The target is a DXP reductoisomerase C-terminal domain-containing protein from a Thermotogota bacterium.

Target sequence: MTNLNLLFEDPDPARYPSFFLVKKIYRSYAKRTAYNAADEEAVEAFLRGKIKFIHISRILEEVVESVRGEPRDLKDLKEMHEESKKIARKVIDCLSFTSY

Starting binder, a nanobody numbered sequentially along its chain: QVQLVESGGGSVQAGGSLRLSCAASGSISSFFFVGWFRQAPGKEREGVAALFPNFGRTYYANSVKGRFTVSLDNAKNTVYLQMNSLKPEDTALYYCAALRGITGRRSGRDELDYWGQGTQVTVSA

The two are predicted to dock like this:
């Protein structure tokens, strides 16, 4: 008896975005750019201990959902990448502990 | 161009409550982030509460958690800060701020932030 359930593993949020997020990013250069920028920031923040691993997907969702336009050229894509990093850092700040 | 106008500040005794409002005027396509900040005399401006409307996520500074609640009325483009159990150390000028989404347009780097002029909250012992 073959059971395909033996092939299932828990999804890695950084590698298996939610169904909602997958649909968004595969059809948009802007969203793919935002996703990549946010992923870089989130993984770096995780490795430095600022956030937990489960926070990475939340950061990716927020940044991708903040995309409002499509790039006209490579200059726009570059700016979207930088904007996405800035927005990712704001979400990271909200998720991380603050000292008083 | 987006303009943010705070209201609802005033004087109250410790233990009291106030509700701040932040109304957006003019055309705005969408909020990504809306938040409240405060600055007491001689101190740096600090974050108080944040709301990310896309998924309804809220965040609070530890000093106000459990006492303050941020909310958004999308139909009115208005953000509220409900402040309960106020303490003298909550005395400050309170600002709302918002960020637009990612557009990829070169509109100057600080134009990602929109700020109100502030409303004063004074809490007496």
């Amino acid at each position: 008896m073959t059971n395909l359930n033996l092939l299932f593993e828990d999804p890695d949020p950084a590698r298996y975005p939610s169904f909602f997020l997958v649909k968004k990013i595969y059809r948009s250069y802007a969203k793919r750019t935002a996703y990549n920028a946010a992923d870089e920031e989130a993984v770096e923040a995780f490795l430095r201990g600022k956030i937990k691993f489960i926070h990475i997907s939340r950061i990716l969702e927020e940044v991708v959902e903040s995309v409002r336009g499509e790039p006209r050229d490579l200059k726009d894509l570059k700016e979207m990448h930088e904007e996405s990093k800035k927005i990712a850092r704001k979400v990271i700040d909200c998720l991380s502990f603050t000292s008083y | 161009q987006v303009q943010l106008v705070e209201s609802g500040g005033g004087s109250v005794q410790a233990g009291g409550s106030l509700r701040l409002s932040c109304a957006a005027s003019g055309s705005i396509s969408s909020f990504f982030f809306v938040g409240w900040f405060r600055q007491a005399p001689g101190k740096e401006r600090e974050g108080v509460a944040a709301l990310f409307p896309n998924f309804g996520r809220t965040y609070y500074a530890n000093s106000v958690k459990g006492r303050f609640t941020v909310s958004l009325d999308n139909a009115k483009n208005t953000v509220y800060l409900q402040m309960n159990s106020l303490k003298p150390e909550d005395t400050a000028l309170y600002y709302c701020a918002a960020l637009r989404g990612i557009t990829g347009r070169r509109s100057g780097r600080d134009e990602l932030d929109y700020w109100g002029q502030g409303t004063q909250v004074t809490v007496s012992a």

Every structure here is a computed model of the complex, and every binding outcome is a prediction rather than a measurement.

The first candidate, Ile102Phe, is predicted to bind more weakly than the starting design. Ile102, in the binder's CDR3, nestles among target Ser66, Val67, Met80, Glu83, Ser84 and Ile87, and its backbone hydrogen-bonds to those of Ser66 and Arg68. Phenylalanine keeps most of this, but binder Thr103 and Gly104 lose their backbone hydrogen bonds to target Glu83. The larger ring may displace the loop.

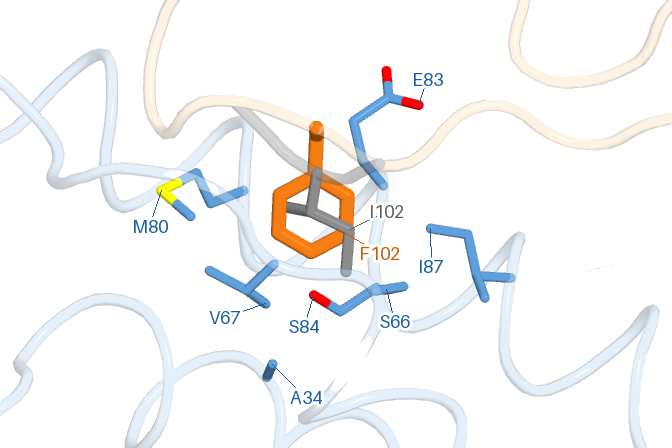
Ile102Phe near target Val67, Met80, Glu83 and Ile87, with the old side chain gray, the new one orange and target residues blue. Dashes in these pictures mark polar contacts in a single prediction; the discussion ignores those that don't recur across predictions.

With Gly104Ala, computed binding is essentially unchanged. This CDR3 position trades its backbone hydrogen bond to target Glu83 for one to Arg68 and now touches Gly69, Glu70 and Pro71. Gains and losses seem to cancel, and the starting design remains the incumbent.

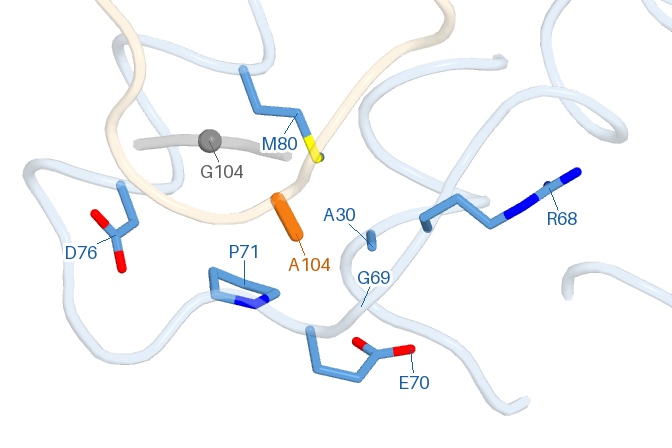
Gly104Ala with target Arg68, Gly69, Glu70 and Pro71.

Phe55Leu/Arg106Pro/Arg109Asp also leaves predicted affinity about level. In CDR2, leucine covers target Glu61, Glu62 and Glu65 just as phenylalanine does. In CDR3, proline removes a positive charge near target Lys75 and rests against Asp76, Glu79 and Met80, while aspartate forfeits the salt bridge to Glu79. None of the changes is kept.

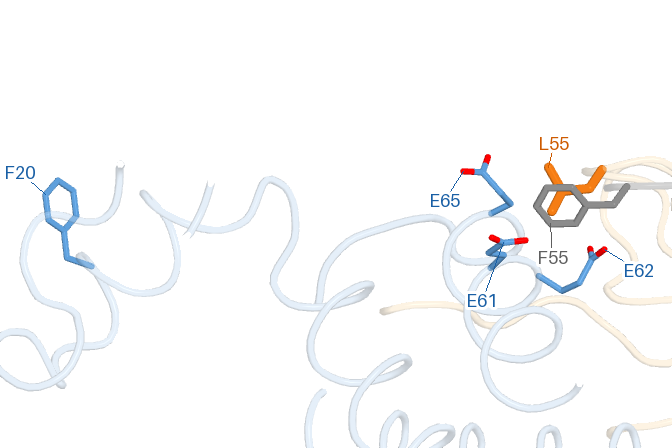
Phe55Leu with target Glu61, Glu62 and Glu65.

Phe52Val/Tyr59Asp/Thr103Ser is far inferior by the score, and the binder can no longer be placed reliably. In the incumbent's CDR2, Phe52 lies against target Glu62, Val91 and Cys94, and Tyr59 against Cys94 and Leu95, while Thr103 binds Glu83 through its backbone. Stripping two rings from a largely nonpolar patch is a plausible cause, though the changes cannot be separated.

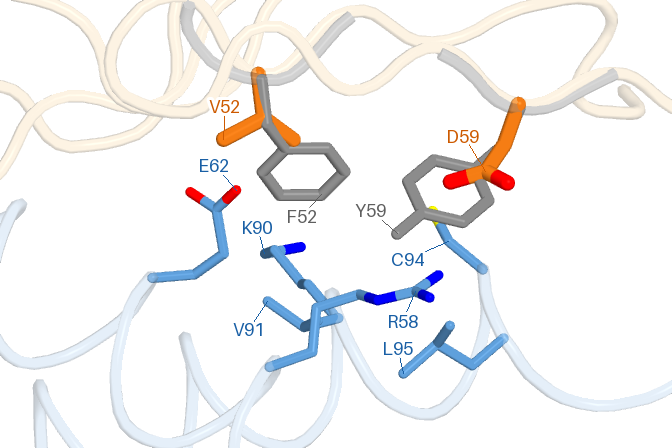
Tyr59Asp and Phe52Val laid onto the incumbent's pose, near target Glu62, Val91, Cys94 and Leu95.

Tyr59His alone makes predicted affinity fall sharply, again leaving the binding mode uncertain. Histidine is aromatic, but it is smaller and more polar than tyrosine and probably covers target Cys94 and Leu95 less well.

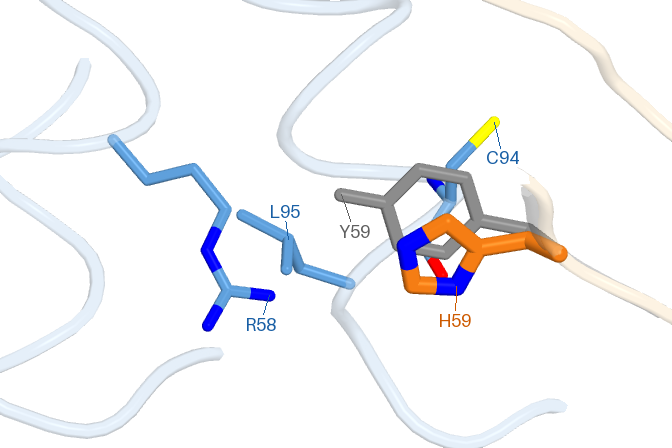
Tyr59His laid onto the incumbent's pose, beside target Arg58, Cys94 and Leu95.

Gly101Thr is expected to reduce affinity greatly. The CDR3 glycine only grazes target Ser66 and Arg68, and the candidate yields no dependable complex to inspect. Threonine branches right beside the backbone, which could disturb the loop next to binder Ile102.

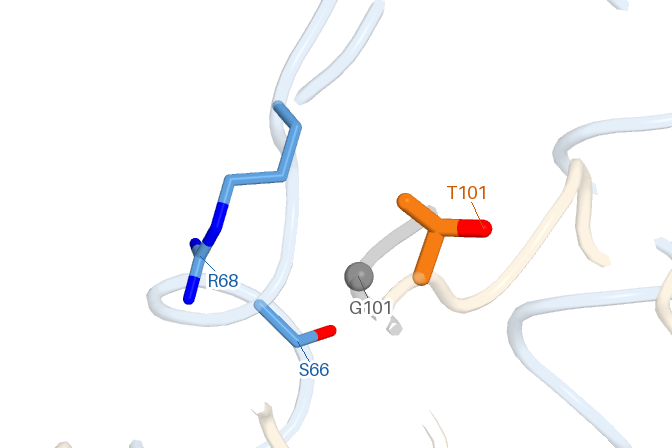
Gly101Thr laid onto the incumbent's pose, beside target Ser66 and Arg68.

With Leu112Pro, computed binding goes down and the placement is again doubtful. Binder Leu112 leans on target Lys86, whose long hydrocarbon stem suits a nonpolar partner. Proline has less reach and constrains the backbone, and either property might unsettle CDR3.

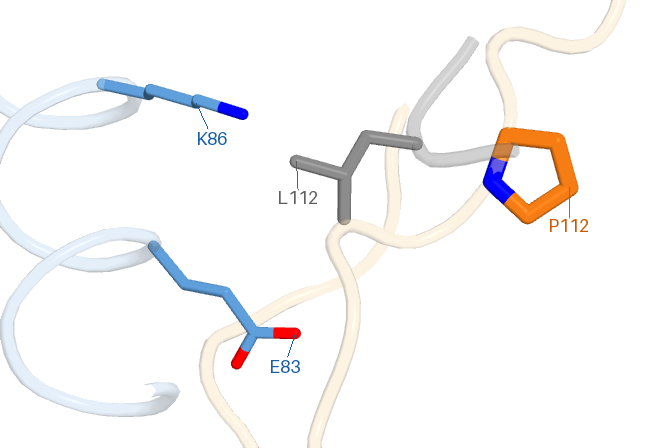
Leu112Pro laid onto the incumbent's pose, near target Glu83 and Lys86.

Phe32Leu/Phe55Leu/Gly101Gln is predicted to bind much more tightly and becomes the incumbent. In CDR1, Leu32 keeps contact with target Ser66 and Val91 but gives up Glu62 and Ile87. Leu55 preserves its glutamate contacts, and Gln101 lies along target Ser66 and Arg68. Binder Arg100 gains a salt bridge to Glu83, while binder Phe52 reaches Leu95 and Leu112 reaches Ile87. No single change can claim the gain, but position 101 evidently accepts a side chain, perhaps because glutamine, unlike threonine, is slender near the backbone.

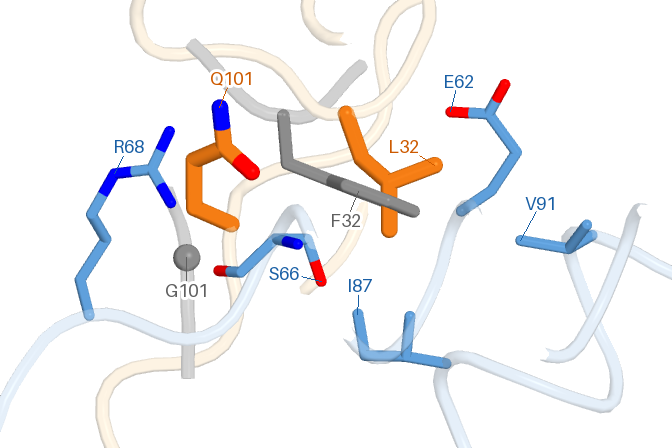
Phe32Leu and Gly101Gln with target Glu62, Ser66, Arg68, Ile87 and Val91.

For Phe33Tyr/Leu99Ile/Arg106Lys, computed binding holds steady, and the incumbent stays. Tyr33 in CDR1 adds target Val91 to the existing contact with Cys94, and Ile99 in CDR3 meets Ile87 and Lys90 as leucine does. Lys106 has no lasting contact, so the arginine's contacts with target Lys75 and Glu79 disappear along with its likely repulsion from Lys75.

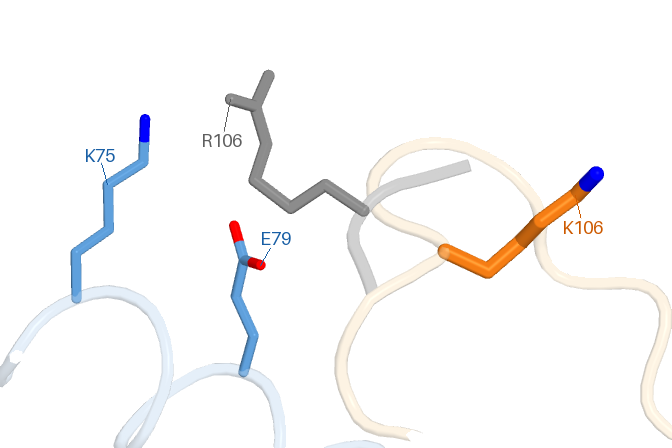
Arg106Lys with target Lys75 and Glu79.

Predicted affinity falls steeply with Asn54Ser/Gln101Asp/Ile102Trp. Asn54 in CDR2 hydrogen-bonds to the backbone of target Glu65 and to Arg68, both of which the shorter serine scarcely reaches. Asp101 forms a salt bridge with Arg68, but Trp102 loses the backbone bonds to target Ser66 and Arg68, and binder Arg100 and Thr103 release Glu83. The new ion pair apparently cannot repay these losses.

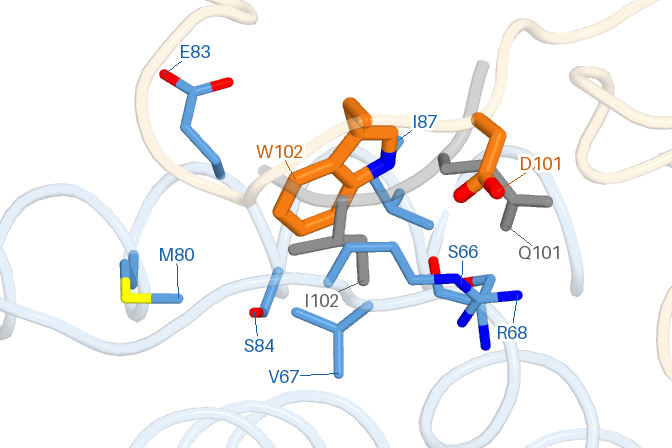
Ile102Trp and Gln101Asp with target Ser66, Arg68, Met80, Glu83 and Ile87.

Phe33Tyr on its own is expected to enhance affinity, and it is carried forward into a new incumbent. Either ring touches target Cys94, so the contacts do not explain the gain. The other two changes in the earlier candidate containing Tyr33 may have masked its benefit.

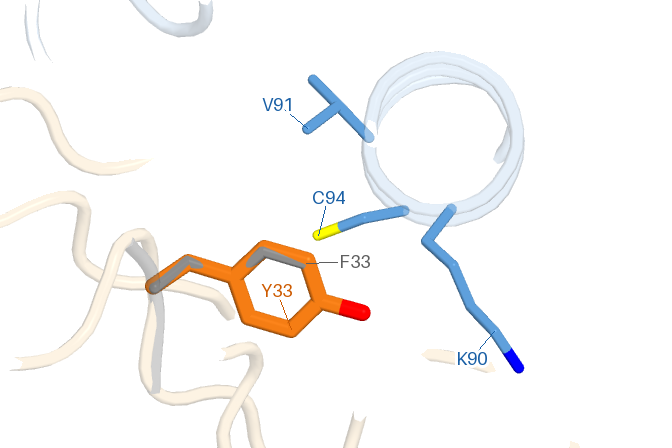
Phe33Tyr with target Lys90, Val91 and Cys94.

Ala50Arg/Asn54Leu/Arg57Tyr, entirely within CDR2, is predicted to bind far more weakly. Arg50 brings a large charged group up to target Cys94, which alanine only brushes. Leu54 touches target Glu65 and Ser66 but lacks the asparagine's hydrogen bonds. Tyr57 removes the like-charge pairing with target Arg58, yet sacrifices salt bridges to Glu61 and Glu62. Together the changes appear to put charge on the nonpolar patch while withdrawing polar partners from the acidic one.

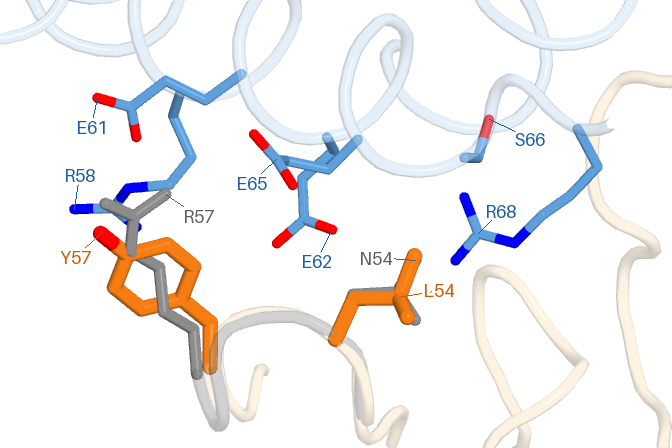
Asn54Leu and Arg57Tyr with target Arg58, Glu61, Glu62, Glu65 and Arg68.

Computed binding goes down heavily with Tyr59Trp, and no trustworthy arrangement emerges. In this incumbent, Tyr59 sits against target Leu95 and Thr98. Since both a smaller and a larger ring fare badly, the site seems to select for tyrosine's particular shape or hydroxyl.

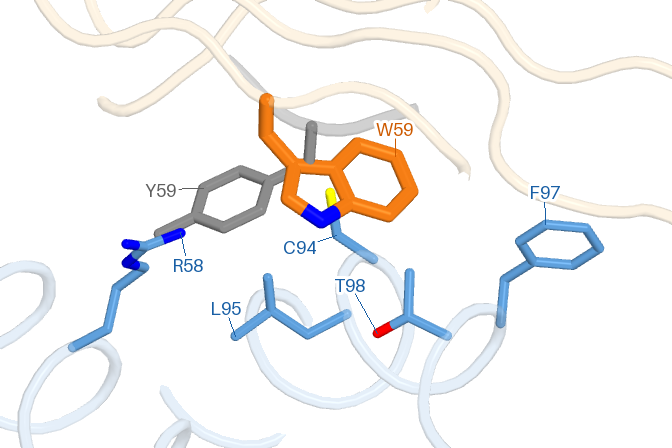
Tyr59Trp laid onto the incumbent's pose, near target Cys94, Leu95 and Thr98.

Tyr33Leu/Gln101Asn/Thr103Leu is greatly inferior by the score. Leu33 touches target Val91 and Cys94, and Asn101 hydrogen-bonds to the backbone of Ser66 but loses Arg68. Leu103 gives up the backbone bond to target Glu83, bonds to Arg68 instead, and moves among Val67, Ser84 and Ile87, the usual neighbors of binder Ile102. This suggests that CDR3 has slipped out of register. Binder Asn54 also loses its hydrogen bond to Arg68.

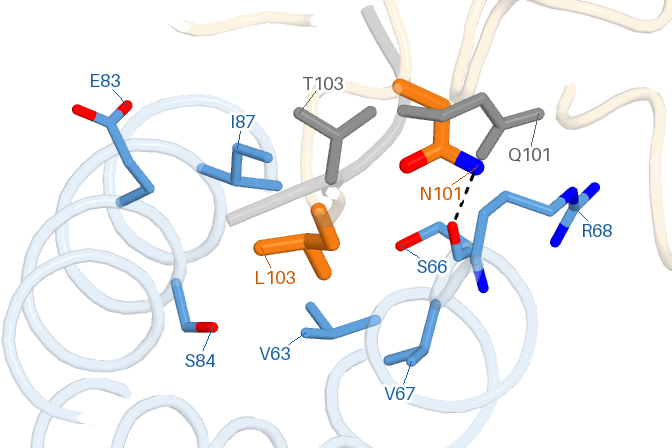
Thr103Leu and Gln101Asn with target Ser66, Val67, Arg68, Glu83 and Ile87.

Taken alone, Tyr33Leu lowers predicted affinity, though less severely. Leucine still touches target Cys94, but binder Phe52 no longer does, so a ring at position 33 may help support it. The other two changes probably deepen the preceding candidate's loss.

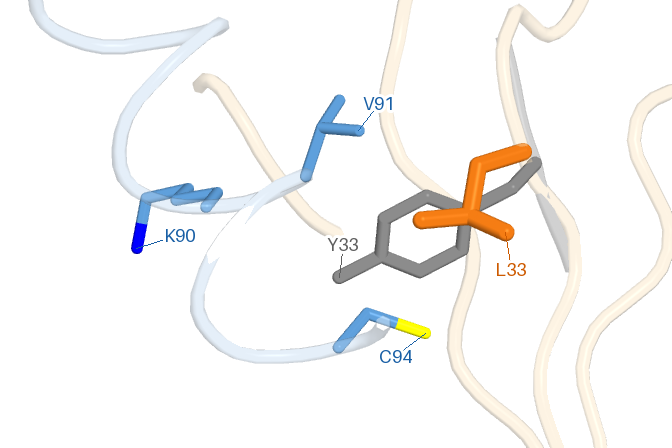
Tyr33Leu with target Lys90, Val91 and Cys94.

Tyr59Arg/Ile102Leu/Leu112Tyr is expected to reduce affinity substantially. Arg59 still meets target Leu95 and Thr98 but brings a positive charge close to Arg58. Leu102 keeps its backbone bonds and adds target Val67, and Tyr112 adds Glu83, yet binder Thr103 and Gly104 lose their bonds to that glutamate. Position 59 is a suspect, given the other replacements there, but the CDR3 changes may share the cost.

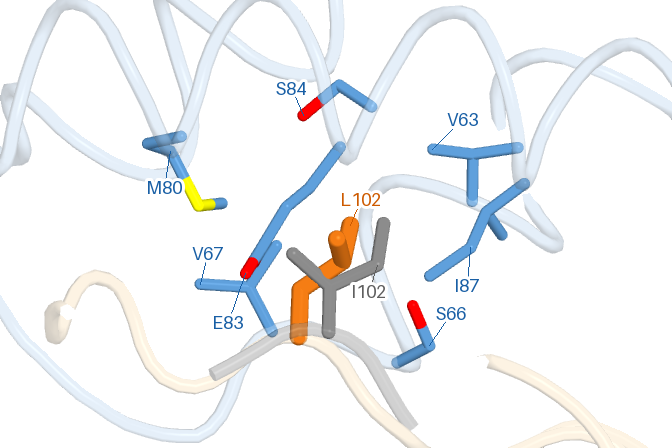
Ile102Leu with target Val67, Met80, Glu83, Ser84 and Ile87.

Phe52Asn is predicted to bind much more weakly. The phenylalanine spans target Glu62, Val91, Cys94 and Leu95, whereas the small, polar asparagine just skims Glu62. Binder Tyr33 picks up Glu62 and Val91, but binder Asn54 loses its hold on Glu65 and Arg68. The ring likely both buries nonpolar surface and positions CDR2.

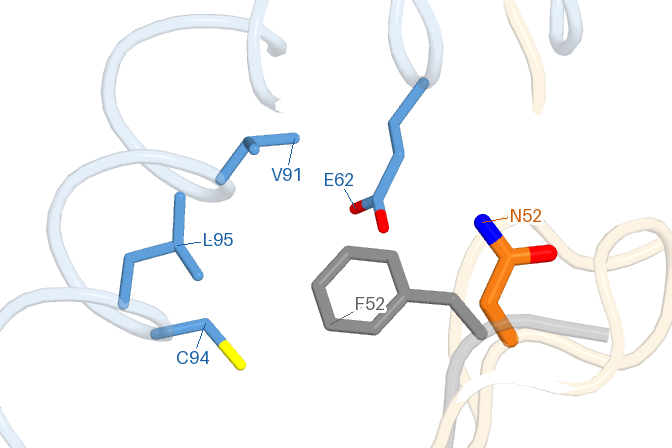
Phe52Asn with target Glu62, Val91, Cys94 and Leu95.

With Asn54Tyr/Arg100Trp/Arg105Gln, predicted affinity falls. Tyr54 lies over target Glu65, Ser66 and Arg68 without the asparagine's hydrogen bonds. Trp100 abandons the salt bridge to target Glu83 for a faint contact with Ile87, and binder Thr103 and Gly104 release Glu83 too. Gln105 removes a positive charge near target Arg72, but any relief seems outweighed by the lost polar bonds.

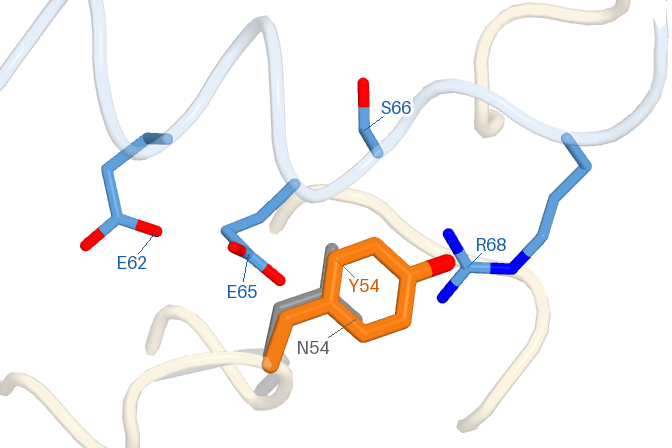
Asn54Tyr with target Glu62, Glu65, Ser66 and Arg68.

The best design overall is therefore the incumbent carrying Phe32Leu/Phe33Tyr/Phe55Leu/Gly101Gln. Its interface is modeled with confidence, and it is predicted to bind far more tightly than the starting design.

Final sequence: QVQLVESGGGSVQAGGSLRLSCAASGSISSFLYVGWFRQAPGKEREGVAALFPNLGRTYYANSVKGRFTVSLDNAKNTVYLQMNSLKPEDTALYYCAALRQITGRRSGRDELDYWGQGTQVTVSA

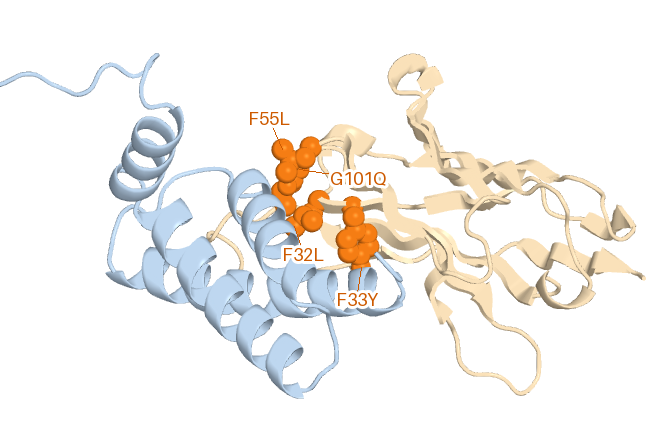
The whole final complex, with the target pale blue, the binder pale orange and the side chains that differ from the start as orange spheres.

Against this target, the predictions favor aromatic cover for the helical patch around Val91, Cys94 and Leu95, supplied by binder Tyr33, Phe52 and Tyr59. Single changes support all three, and position 59 tolerates none of the replacements tried. At target Glu61, Glu62 and Glu65, the favored design offers salt bridges from Arg57, hydrogen bonding from Asn54 and a nonpolar side chain at 55, although the evidence there comes only from combined changes.

In CDR3, the predictions favor isoleucine at 102, tucked against target Met80, Ser84 and Ile87 with its backbone bonded to Ser66 and Arg68. Binder Arg100 and the backbone of Thr103 and Gly104 hold target Glu83, while Leu99 and Leu112 cover Ile87 and Lys90. Leu32 and Gln101 come as part of a favorable set, and positions 104, 106 and 109 appear more forgiving. The changes to avoid are a small side chain at 52, leucine at 33, threonine at 101, a bulky ring at 102, proline at 112, and combinations that give up the polar bonds at 54, 57 or 100.